The target was adrenodoxin-like protein.

Target sequence: MKEVTLHFFDKDSNKITVQATVGLSILEIARKFHIPIEGACEGALACSTCHIILEQETYAKLSKPSSEEDDMLDLAFGLTSTSRLGCQVIVTPELNNAIIKLPRCTRNMLI

Starting antibody Fv, numbered sequentially along each chain: VH: EVQLVESGGGLVKPGGSLRLSCAASGFTLSDARSNWVRQAPGKGLEWVGRIRRRPRSQPTDYAAPVKGRFTISRDDSKNTLYLQMNSLKSEDTAVYYCTTIVDDIETEERKDYWGQGTLVTVSS VL: QSVLTQPPSVSGAPGQRVTISCTGSSSFNFGRNILYWYQQLPGTAPKLIIYGANIRPSGVPDRFSASKSGPSASLAITGLQAEDEADYYCQSLPIGRNRPSVFGTGTKVTVL

This is the structural model for those sequences.
């Protein structure tokens, strides 16, 4: 499977459905389709502004976050038990039809 | 309306133990980053340790002088933060503050809250 | 073990500008650590006055500002007023686990 369907919900609950290339990060997919993820550090794992919120079933299919991702997520506004950093989540075939929610706001605490 | 209230301070002999409590009201403590900070009389602020928010793995971190002797925990059913202090030394004498950093999503502000502090005196 | 060094005291007349430095070792980098500034009025708990690069919580006057670069940070108070007489602390908060947070050594601001 070379592409999967992803359903993004922005901060106002507007749905944006895209065909996402397997192997790209969620941040890269968002950039390609102009989905409004801040991503201030451009995937360098130096900010929490690519914060995304997943459903529990989707979250359970992902590899566990690295300690570095966990530490950065601790700084995120609106952190949930299914939060990830979109630059660290790689699209796999198992994510087909996954729902990805954007948080209401983000803030880069390092700048 | 937000309040942090420390309790459990007092006089203790060297080698003794003490448990401090910090009762929170007006917000959910497990959603916030929580710290203990101490200030010896007439001295500056010293970070003691922290406990992370519940949605993450729960690592605690401690300052070197207290590591291995102090333990931070949180009881979510009581909305209360604890500091267990063992093997107390005279240099642990200080006012102990619990403090939290809370992100208010609606105002998009980071806010701090501090209790008024509780005095711990370690003396023979 | 990190140390953030501040001058022990600074002073200024009402209306003047004072600055408070906060300096780590040459290997320290505020680009990799969160910066907080606290004001502690006599007999009270500290209060956060600056976070991030230069963000003031609600209620903090705009005469307080801050900057950071490499191993150094600075708090500036312009239009110095009598109520600004207090102790001021910087704090670094590293992102990673097993890295302690550190308060600066503290600076007493005296209004002449």
């Amino acid at each position: 499977m070379k592409e999967v369907t992803l359903h993004f919900f922005d901060k106002d609950s507007n749905k944006i459905t895209v065909q996402a290339t397997v192997g790209l990060s969620i941040l890269e997919i968002a950039r390609k389709f102009h989905i409004p993820i801040e991503g201030a550090c451009e995937g360098a794992l130096a900010c929490s502004t690519c914060h995304i919120i997943l459903e529990q079933e989707t979250y359970a299919k992902l590899s566990k976050p690295s300690s570095e991702e966990d530490d950065m997520l601790d700084l995120a506004f609106g952190l949930t038990s299914t939060s990830r950093l979109g630059c660290q989540v790689i699209v796999t075939p198992e994510l087909n039809n996954a729902i990805i929610k954007l948080p209401r706001c983000t803030r880069n605490m390092l700048i | 309306e937000v309040q942090l209230v420390e309790s459990g301070g007092g006089l203790v002999k060297p080698g003794g133990s003490l448990r401090l409590s910090c009762a929170a009201s007006g917000f959910t403590l497990s959603d916030a980053r929580s710290n203990w900070v101490r200030q010896a009389p007439g001295k500056g602020l010293e970070w003691v340790g922290r406990i992370r928010r519940r949605p993450r793995s729960q690592p605690t971190d401690y300052a070197a002088p207290v590591k291995g002797r102090f333990t931070i925990s949180r009881d979510d059913s009581k909305n209360t933060l604890y500091l267990q202090m063992n093997s107390l030394k005279s240099e642990d004498t200080a006012v102990y503050y619990c403090t939290t950093i809370v992100d208010d999503i609606e105002t998009e502000e980071r806010k701090d809250y501090w209790g008024q502090g509780t005095l711990v005196t370690v003396s023979s | 073990q990190s140390v953030l060094t501040q001058p022990p005291s600074v002073s200024g007349a009402p209306g003047q500008r004072v600055t408070i430095s906060c300096t780590g070792s040459s290997s320290f980098n505020f680009g990799r650590n969160i910066l907080y500034w606290y004001q502690q009025l006599p007999g009270t708990a500290p209060k956060l006055i600056i976070y991030g690069a230069n963000i003031r919580p609600s209620g903090v006057p705009d005469r307080f500002s801050a900057s950071k670069s490499g191993p150094s940070a600075s708090l500036a108070i312009t239009g110095l007023q009598a109520e600004d007489e207090a102790d001021y602390y910087c704090q670094s908060l590293p992102i990673g686990r097993n890295r302690p947070s550190v308060f600066g050594t503290g600076t007493k601001v005296t209004v002449l």

All structures and affinity changes described here were predicted by computation, with no measurements behind them.

## Light Ile95Asp

The first candidate carried light Ile95Asp, replacing a CDR-L3 side chain that rested against target Asp71, Met72, Leu75 and Leu110. It was expected to reduce affinity relative to the starting design, which remained the current lead. The aspartate found no stable partner, and light Arg97 lost its salt bridge to target Asp71. A negative charge probably suited neither the hydrophobic patch nor the acid beside it.

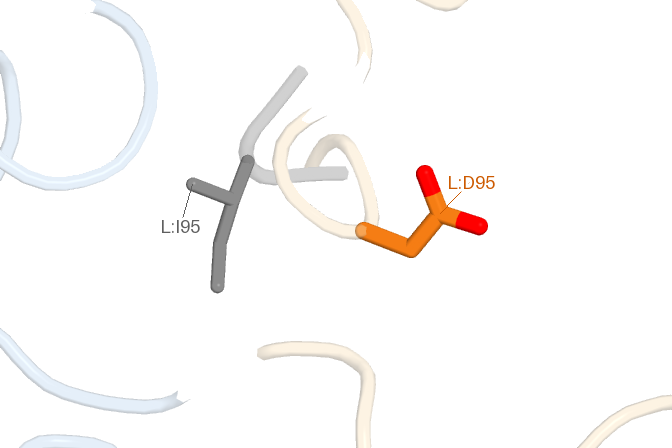
Light Ile95Asp is shown with the old side chain gray and the new one orange; target residues, blue in close-ups, are too distant to appear here. These views use one predicted model apiece and draw its polar contacts as dashes; the discussion ignores those that don't recur across predictions.

## Heavy Pro55Gln and Asp103Asn, light Tyr36Pro

This candidate combined heavy Pro55Gln, heavy Asp103Asn and light Tyr36Pro. Of the original residues, only heavy Asp103 in CDR-H3 consistently touched the target, at Phe77. Together the replacements were expected to reduce affinity sharply, and they were dropped. No binding arrangement could be modelled reliably, so contacts offered no explanation. Proline might have distorted the light-chain backbone, but no replacement could be singled out.

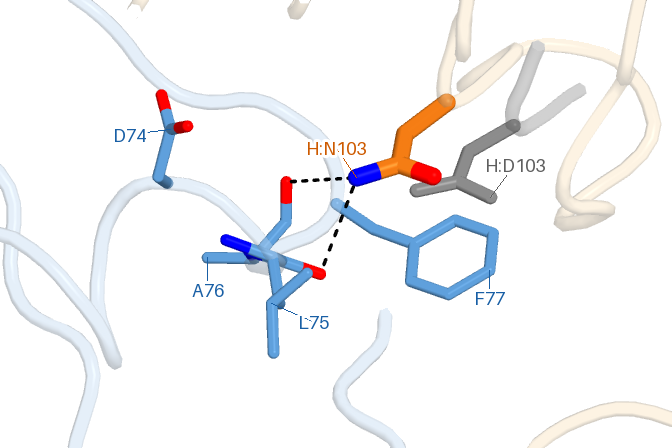
Heavy Asp103Asn is shown with target Asp74, Leu75, Ala76 and Phe77.

## Heavy Arg52Phe and Pro55Thr

Heavy Arg52Phe and Pro55Thr both altered CDR-H2. The arginine had formed a salt bridge with target Asp71 and leaned on Asp74, while the proline had no lasting contact. The pair was expected to enhance affinity and became the current lead. The phenylalanine lay against both aspartates, and the threonine made no steady contact. Elsewhere, heavy Glu108 gained a salt bridge to target Arg104, while heavy Ile105 left target Gly78 and Arg104. Broad aromatic packing may have outweighed the lost charge pair.

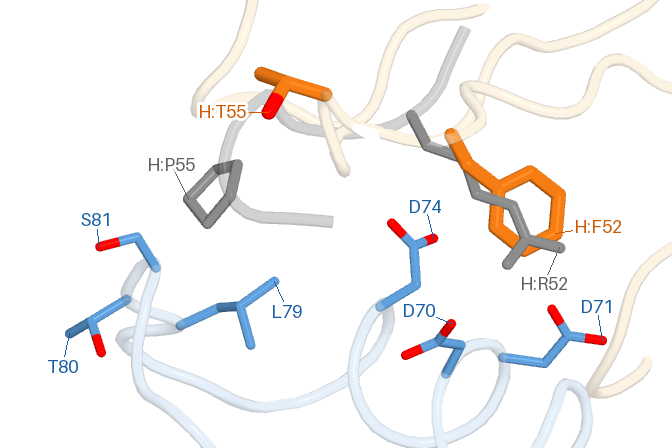
Heavy Arg52Phe and Pro55Thr appear with target Asp70, Asp71, Asp74 and Leu79 to Ser81.

## Heavy Arg53Gly, light Arg32Lys

Next came heavy Arg53Gly with light Arg32Lys. Heavy Arg53, in CDR-H2, had hydrogen-bonded to the backbone of target Asp74 and Ala76, paired with the charge of Asp74 and touched Leu79. Light Arg32 had only grazed target Leu110. Reduced affinity was expected, and neither replacement was kept. The lysine stayed peripheral, the glycine scarcely reached target Asp74, and heavy Arg33 lost its salt bridge there. Removal of the heavy Arg53 network seemed the likelier cause.

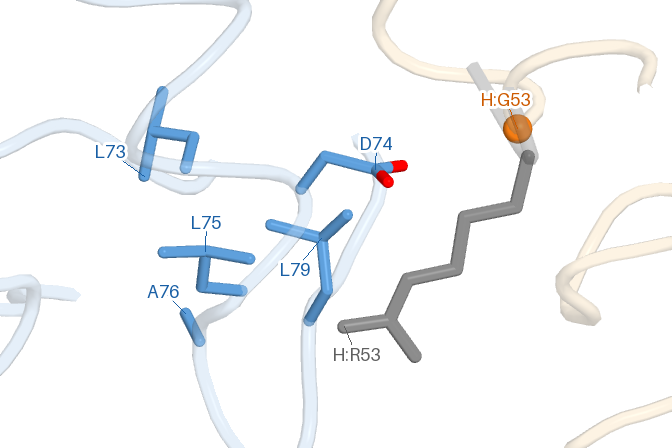
Heavy Arg53Gly is shown beside target Leu73 to Ala76 and Leu79.

## Light Gly52Ile

Light Gly52Ile added a side chain in CDR-L2, where glycine had just brushed target Met109. Affinity was expected to stay about the same, so the current lead stood. The isoleucine met target Arg107 and Met109, and heavy Ile105 regained target Arg104, but light Tyr51 lost its contact with target Met109. The added packing may merely have offset what was lost.

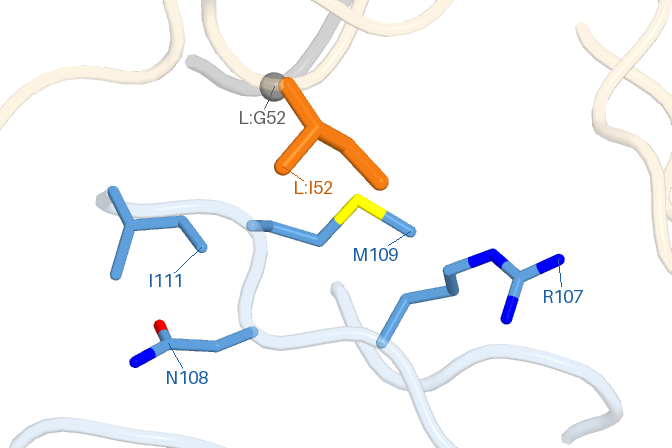
Light Gly52Ile appears with target Arg107, Asn108, Met109 and Ile111.

## Light Gly96Ser and Arg97Lys

Light Gly96Ser and Arg97Lys changed CDR-L3 neighbours facing target Asp71. The glycine had hardly touched it, whereas the arginine held it through packing, a backbone hydrogen bond and a salt bridge. This candidate was expected to reduce affinity and was set aside. Serine added little, and lysine kept all but the salt bridge. Several heavy-chain contacts also shifted, with salt bridges to target Asp74 and Arg104 lost. Positive charge alone apparently could not substitute for arginine's reach and shape, though the serine may have contributed.

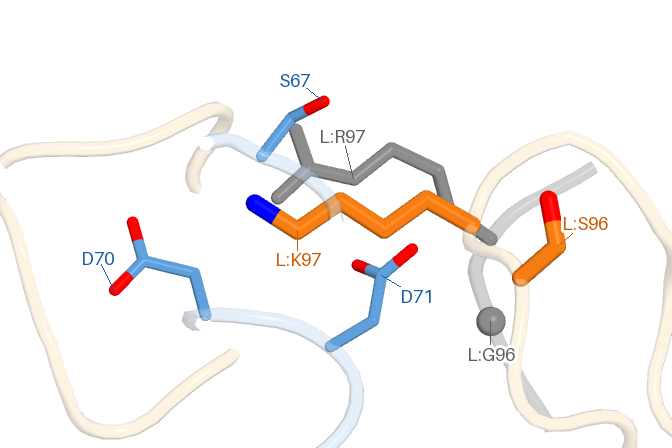
Light Gly96Ser and Arg97Lys are shown with target Ser67, Asp70 and Asp71.

## Heavy Arg110Trp

Heavy Arg110Trp replaced a CDR-H3 arginine that hydrogen-bonded to the backbone of target Leu75. This single replacement was expected to enhance affinity and was carried forward. The tryptophan settled against target Leu75, Phe77 and Met109, a hydrophobic cluster that probably suited a large ring better than a charged group. Further packing appeared, including light Ile55 against target Arg107, although heavy Arg33 and Glu108 lost their salt bridges.

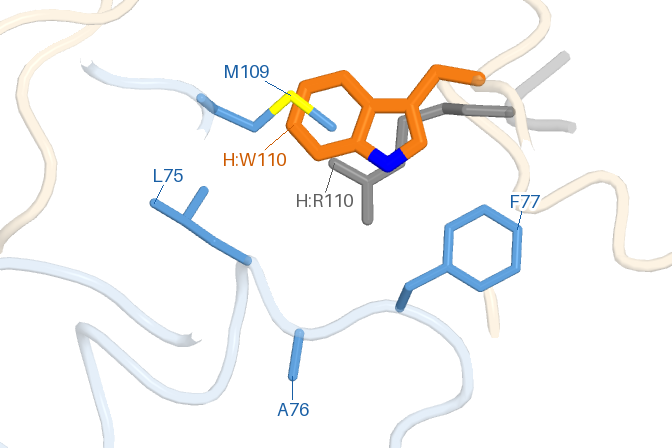
Heavy Arg110Trp appears with target Leu75, Ala76, Phe77 and Met109.

## Heavy Arg53Tyr

Heavy Arg53Tyr put a ring in place of the arginine that engaged target Asp74, the Ala76 backbone and Leu79. It was expected to reduce affinity, so the arginine stayed. Tyrosine retained only the Leu79 contact, and new polar contacts from heavy Arg33 and Glu108 apparently did not compensate. As with glycine, the likely problem was the missing guanidinium group, which can donate several hydrogen bonds at once.

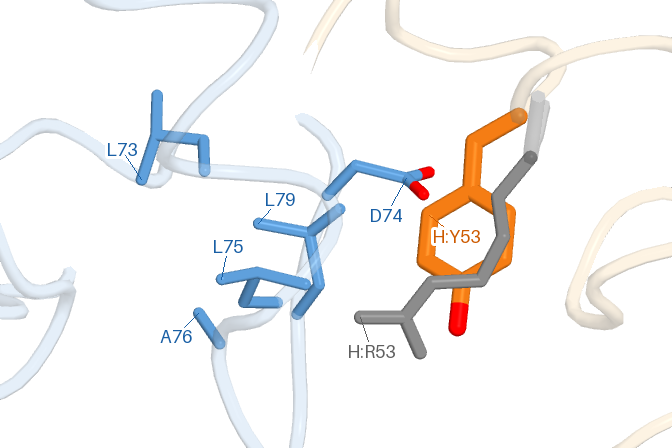
Heavy Arg53Tyr is shown with target Leu73 to Ala76 and Leu79.

## Light Ile55Leu

Light Ile55Leu reshaped a CDR-L2 side chain lying against target Arg107. Essentially unchanged affinity was expected, and isoleucine was retained. Leucine made the same contact, suggesting that this position was indifferent to where the side chain branched.

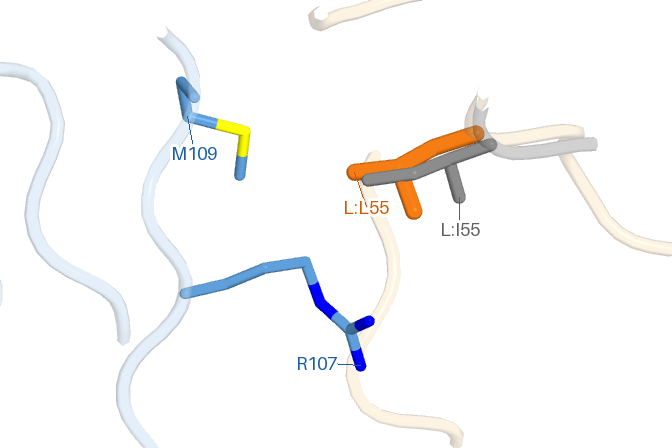
Light Ile55Leu appears beside target Arg107 and Met109.

## Heavy Ile101Glu and Asp112Asn, light Gly31Asp

Heavy Ile101Glu and Asp112Asn, in CDR-H3, were combined with light Gly31Asp in CDR-L1. Neither heavy residue had a stable target contact, and the glycine only skimmed target Leu110. The combination was expected to enhance affinity and became the current lead. The new residues were no more engaged than the old. However, heavy Arg33 and Glu108 recovered their salt bridges to target Asp74 and Arg104, respectively, and heavy Arg33 reached target Leu75, while heavy Arg56 released target Tyr59 and Pro65. Direct contacts did not explain the result; an effect on loop shape or overall charge was plausible, with no single replacement identifiable as its source.

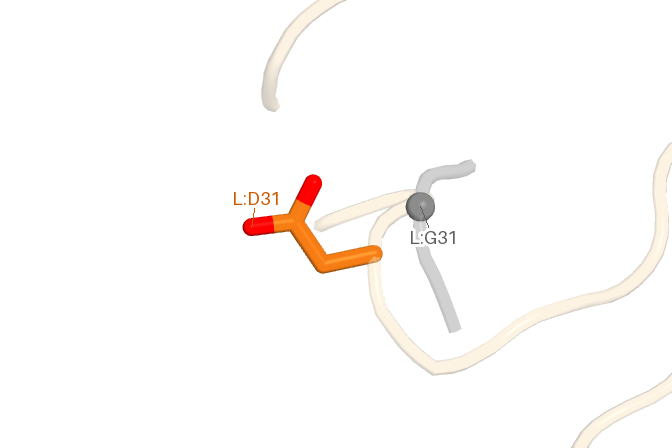
Light Gly31Asp is shown with no target residue near enough to be drawn.

## Heavy Arg33Met, light Ile95Val

Heavy Arg33Met was paired with light Ile95Val. The CDR-H1 arginine had made a salt bridge to target Asp74 and touched Leu75, and the isoleucine had nestled against target Met72, Leu75 and Leu110. The candidate was expected to reduce affinity and went no further. Valine kept the same partners, but methionine had no steady ones, and heavy Arg53, light Ile34 and light Arg97 each lost a contact. The missing charge probably mattered, although a cost from the smaller valine could not be excluded.

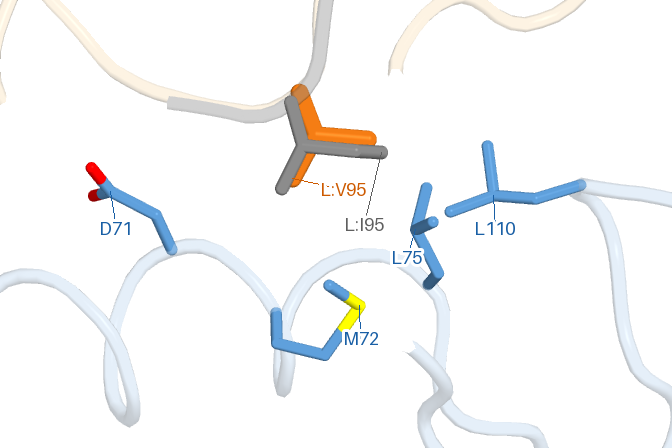
Light Ile95Val appears with target Asp71, Met72, Leu75 and Leu110.

## Heavy Phe52Ile

Heavy Phe52Ile exchanged the ring spanning target Asp71 and Asp74 for a branched side chain. A reduction in affinity was expected, and phenylalanine remained. Isoleucine reached only Asp74, while heavy Arg56 shifted its packing from target Asp70 and Leu79 to Pro65. The position seemed to reward the breadth of a flat ring more than hydrophobicity alone.

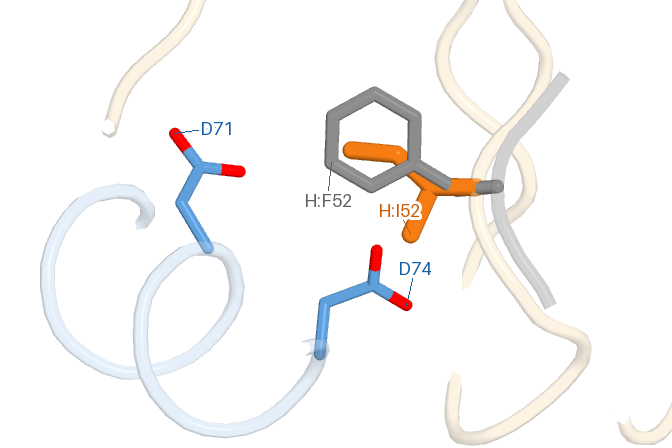
Heavy Phe52Ile is shown with target Asp71 and Asp74.

## Heavy Thr55Pro

Heavy Thr55Pro restored the starting residue where threonine lightly brushed target Leu79, Thr80 and Ser81. It was expected to leave affinity much as it was, and the current lead kept threonine. Proline rested on target Thr80 and Ser81, while heavy Arg56 lost packing against target Asp70. This neutral reversal suggested that heavy Phe52 had supplied most of the earlier gain from changing both positions.

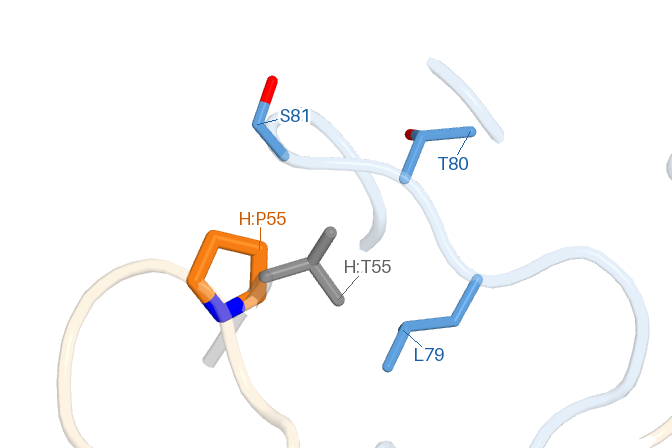
Heavy Thr55Pro appears with target Leu79, Thr80 and Ser81.

## Heavy Arg53Gly, light Asp31Leu

Here heavy Arg53Gly accompanied light Asp31Leu. The arginine had bonded to the backbone of target Asp74 and Ala76 and lain against Asp74 and Leu79, while the aspartate sat at the fringe of target Leu110. These replacements were expected to reduce affinity and were discarded. Leucine remained marginal, and glycine kept only a backbone hydrogen bond to target Asp74. Heavy Arg54 picked up contacts with target Asp74 and Leu79 but apparently could not stand in for its neighbour.

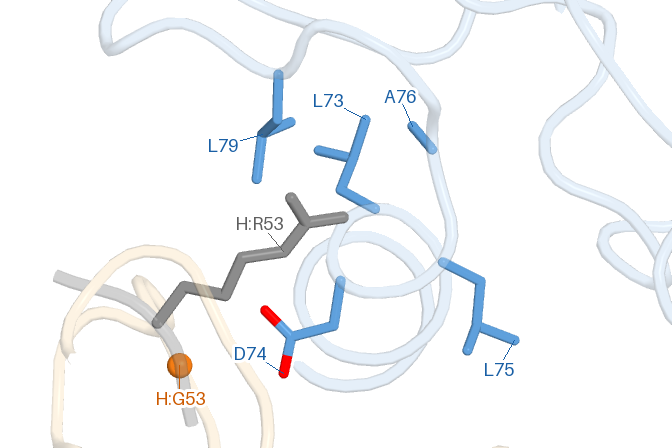
Heavy Arg53Gly appears with target Leu73 to Ala76 and Leu79.

## Heavy Arg33Glu, Thr55Val and Trp110Arg

This candidate carried heavy Arg33Glu, Thr55Val and Trp110Arg. The arginine had engaged target Asp74 and Leu75, the threonine had skirted target Leu79 to Ser81, and the tryptophan had covered target Leu75, Phe77 and Met109. The set was expected to reduce affinity, leaving the current lead in place. Glutamate made no stable contact, and valine touched target Leu79 and Thr80. The restored arginine bonded to the backbone of target Leu75 and Ala76 but packed only against Met109. Repulsion from target Asp74 and loss of aromatic coverage could both have contributed.

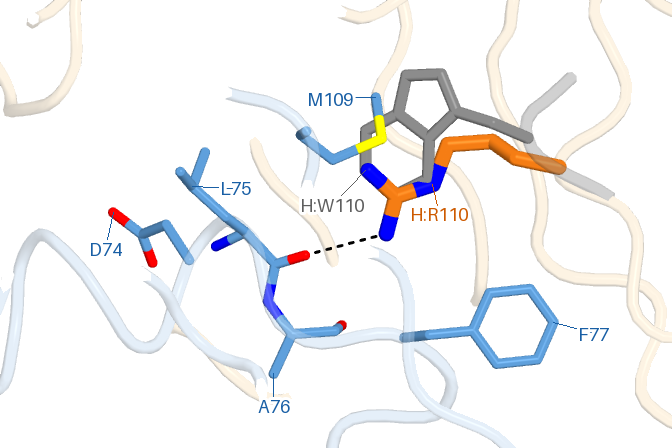
Heavy Trp110Arg is shown with target Asp74 to Phe77 and Met109.

## The resulting design

The best design carried heavy Arg52Phe, Pro55Thr, Ile101Glu, Arg110Trp and Asp112Asn, plus light Gly31Asp. Together these were expected to enhance affinity greatly over the start, and the interface was modelled with confidence.

Final sequence: VH: EVQLVESGGGLVKPGGSLRLSCAASGFTLSDARSNWVRQAPGKGLEWVGRIFRRTRSQPTDYAAPVKGRFTISRDDSKNTLYLQMNSLKSEDTAVYYCTTEVDDIETEEWKNYWGQGTLVTVSS VL: QSVLTQPPSVSGAPGQRVTISCTGSSSFNFDRNILYWYQQLPGTAPKLIIYGANIRPSGVPDRFSASKSGPSASLAITGLQAEDEADYYCQSLPIGRNRPSVFGTGTKVTVL

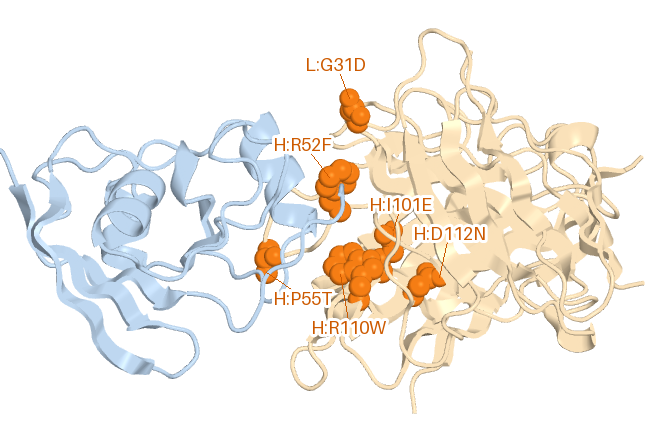
The whole complex is shown with the target pale blue, the binder pale orange and side chains differing from the start as orange spheres.

## What the predictions favored

Along the target's acidic stretch of Asp70, Asp71 and Asp74, the predictions favored arginines: heavy Arg33 and light Arg97 for salt bridges, and heavy Arg53 for bonds to the target backbone. Only heavy Arg53 was tested alone, and every candidate lacking it fared worse. Heavy Arg56 and Ser57 held target Asp70 but were never varied. Heavy position 52 was the exception, doing best with an aromatic ring.

The hydrophobic surface around target Leu75 favored nonpolar partners, with heavy Trp110 extending to target Phe77 and Met109, and light Ile95 to target Met72 and Leu110. Heavy Glu108 supplied an acid for target Arg104, while light Ile34, Tyr51, Ala53 and Lys68 lined the target's C-terminal tail.

The predictions argued against acids at light 95 and probably heavy 33, against giving up the rings at heavy 52 and 110, and against removing the arginines at heavy 33, heavy 53 and light 97. Extra or rearranged packing at light 52, light 55 and heavy 55 brought no expected gain in affinity.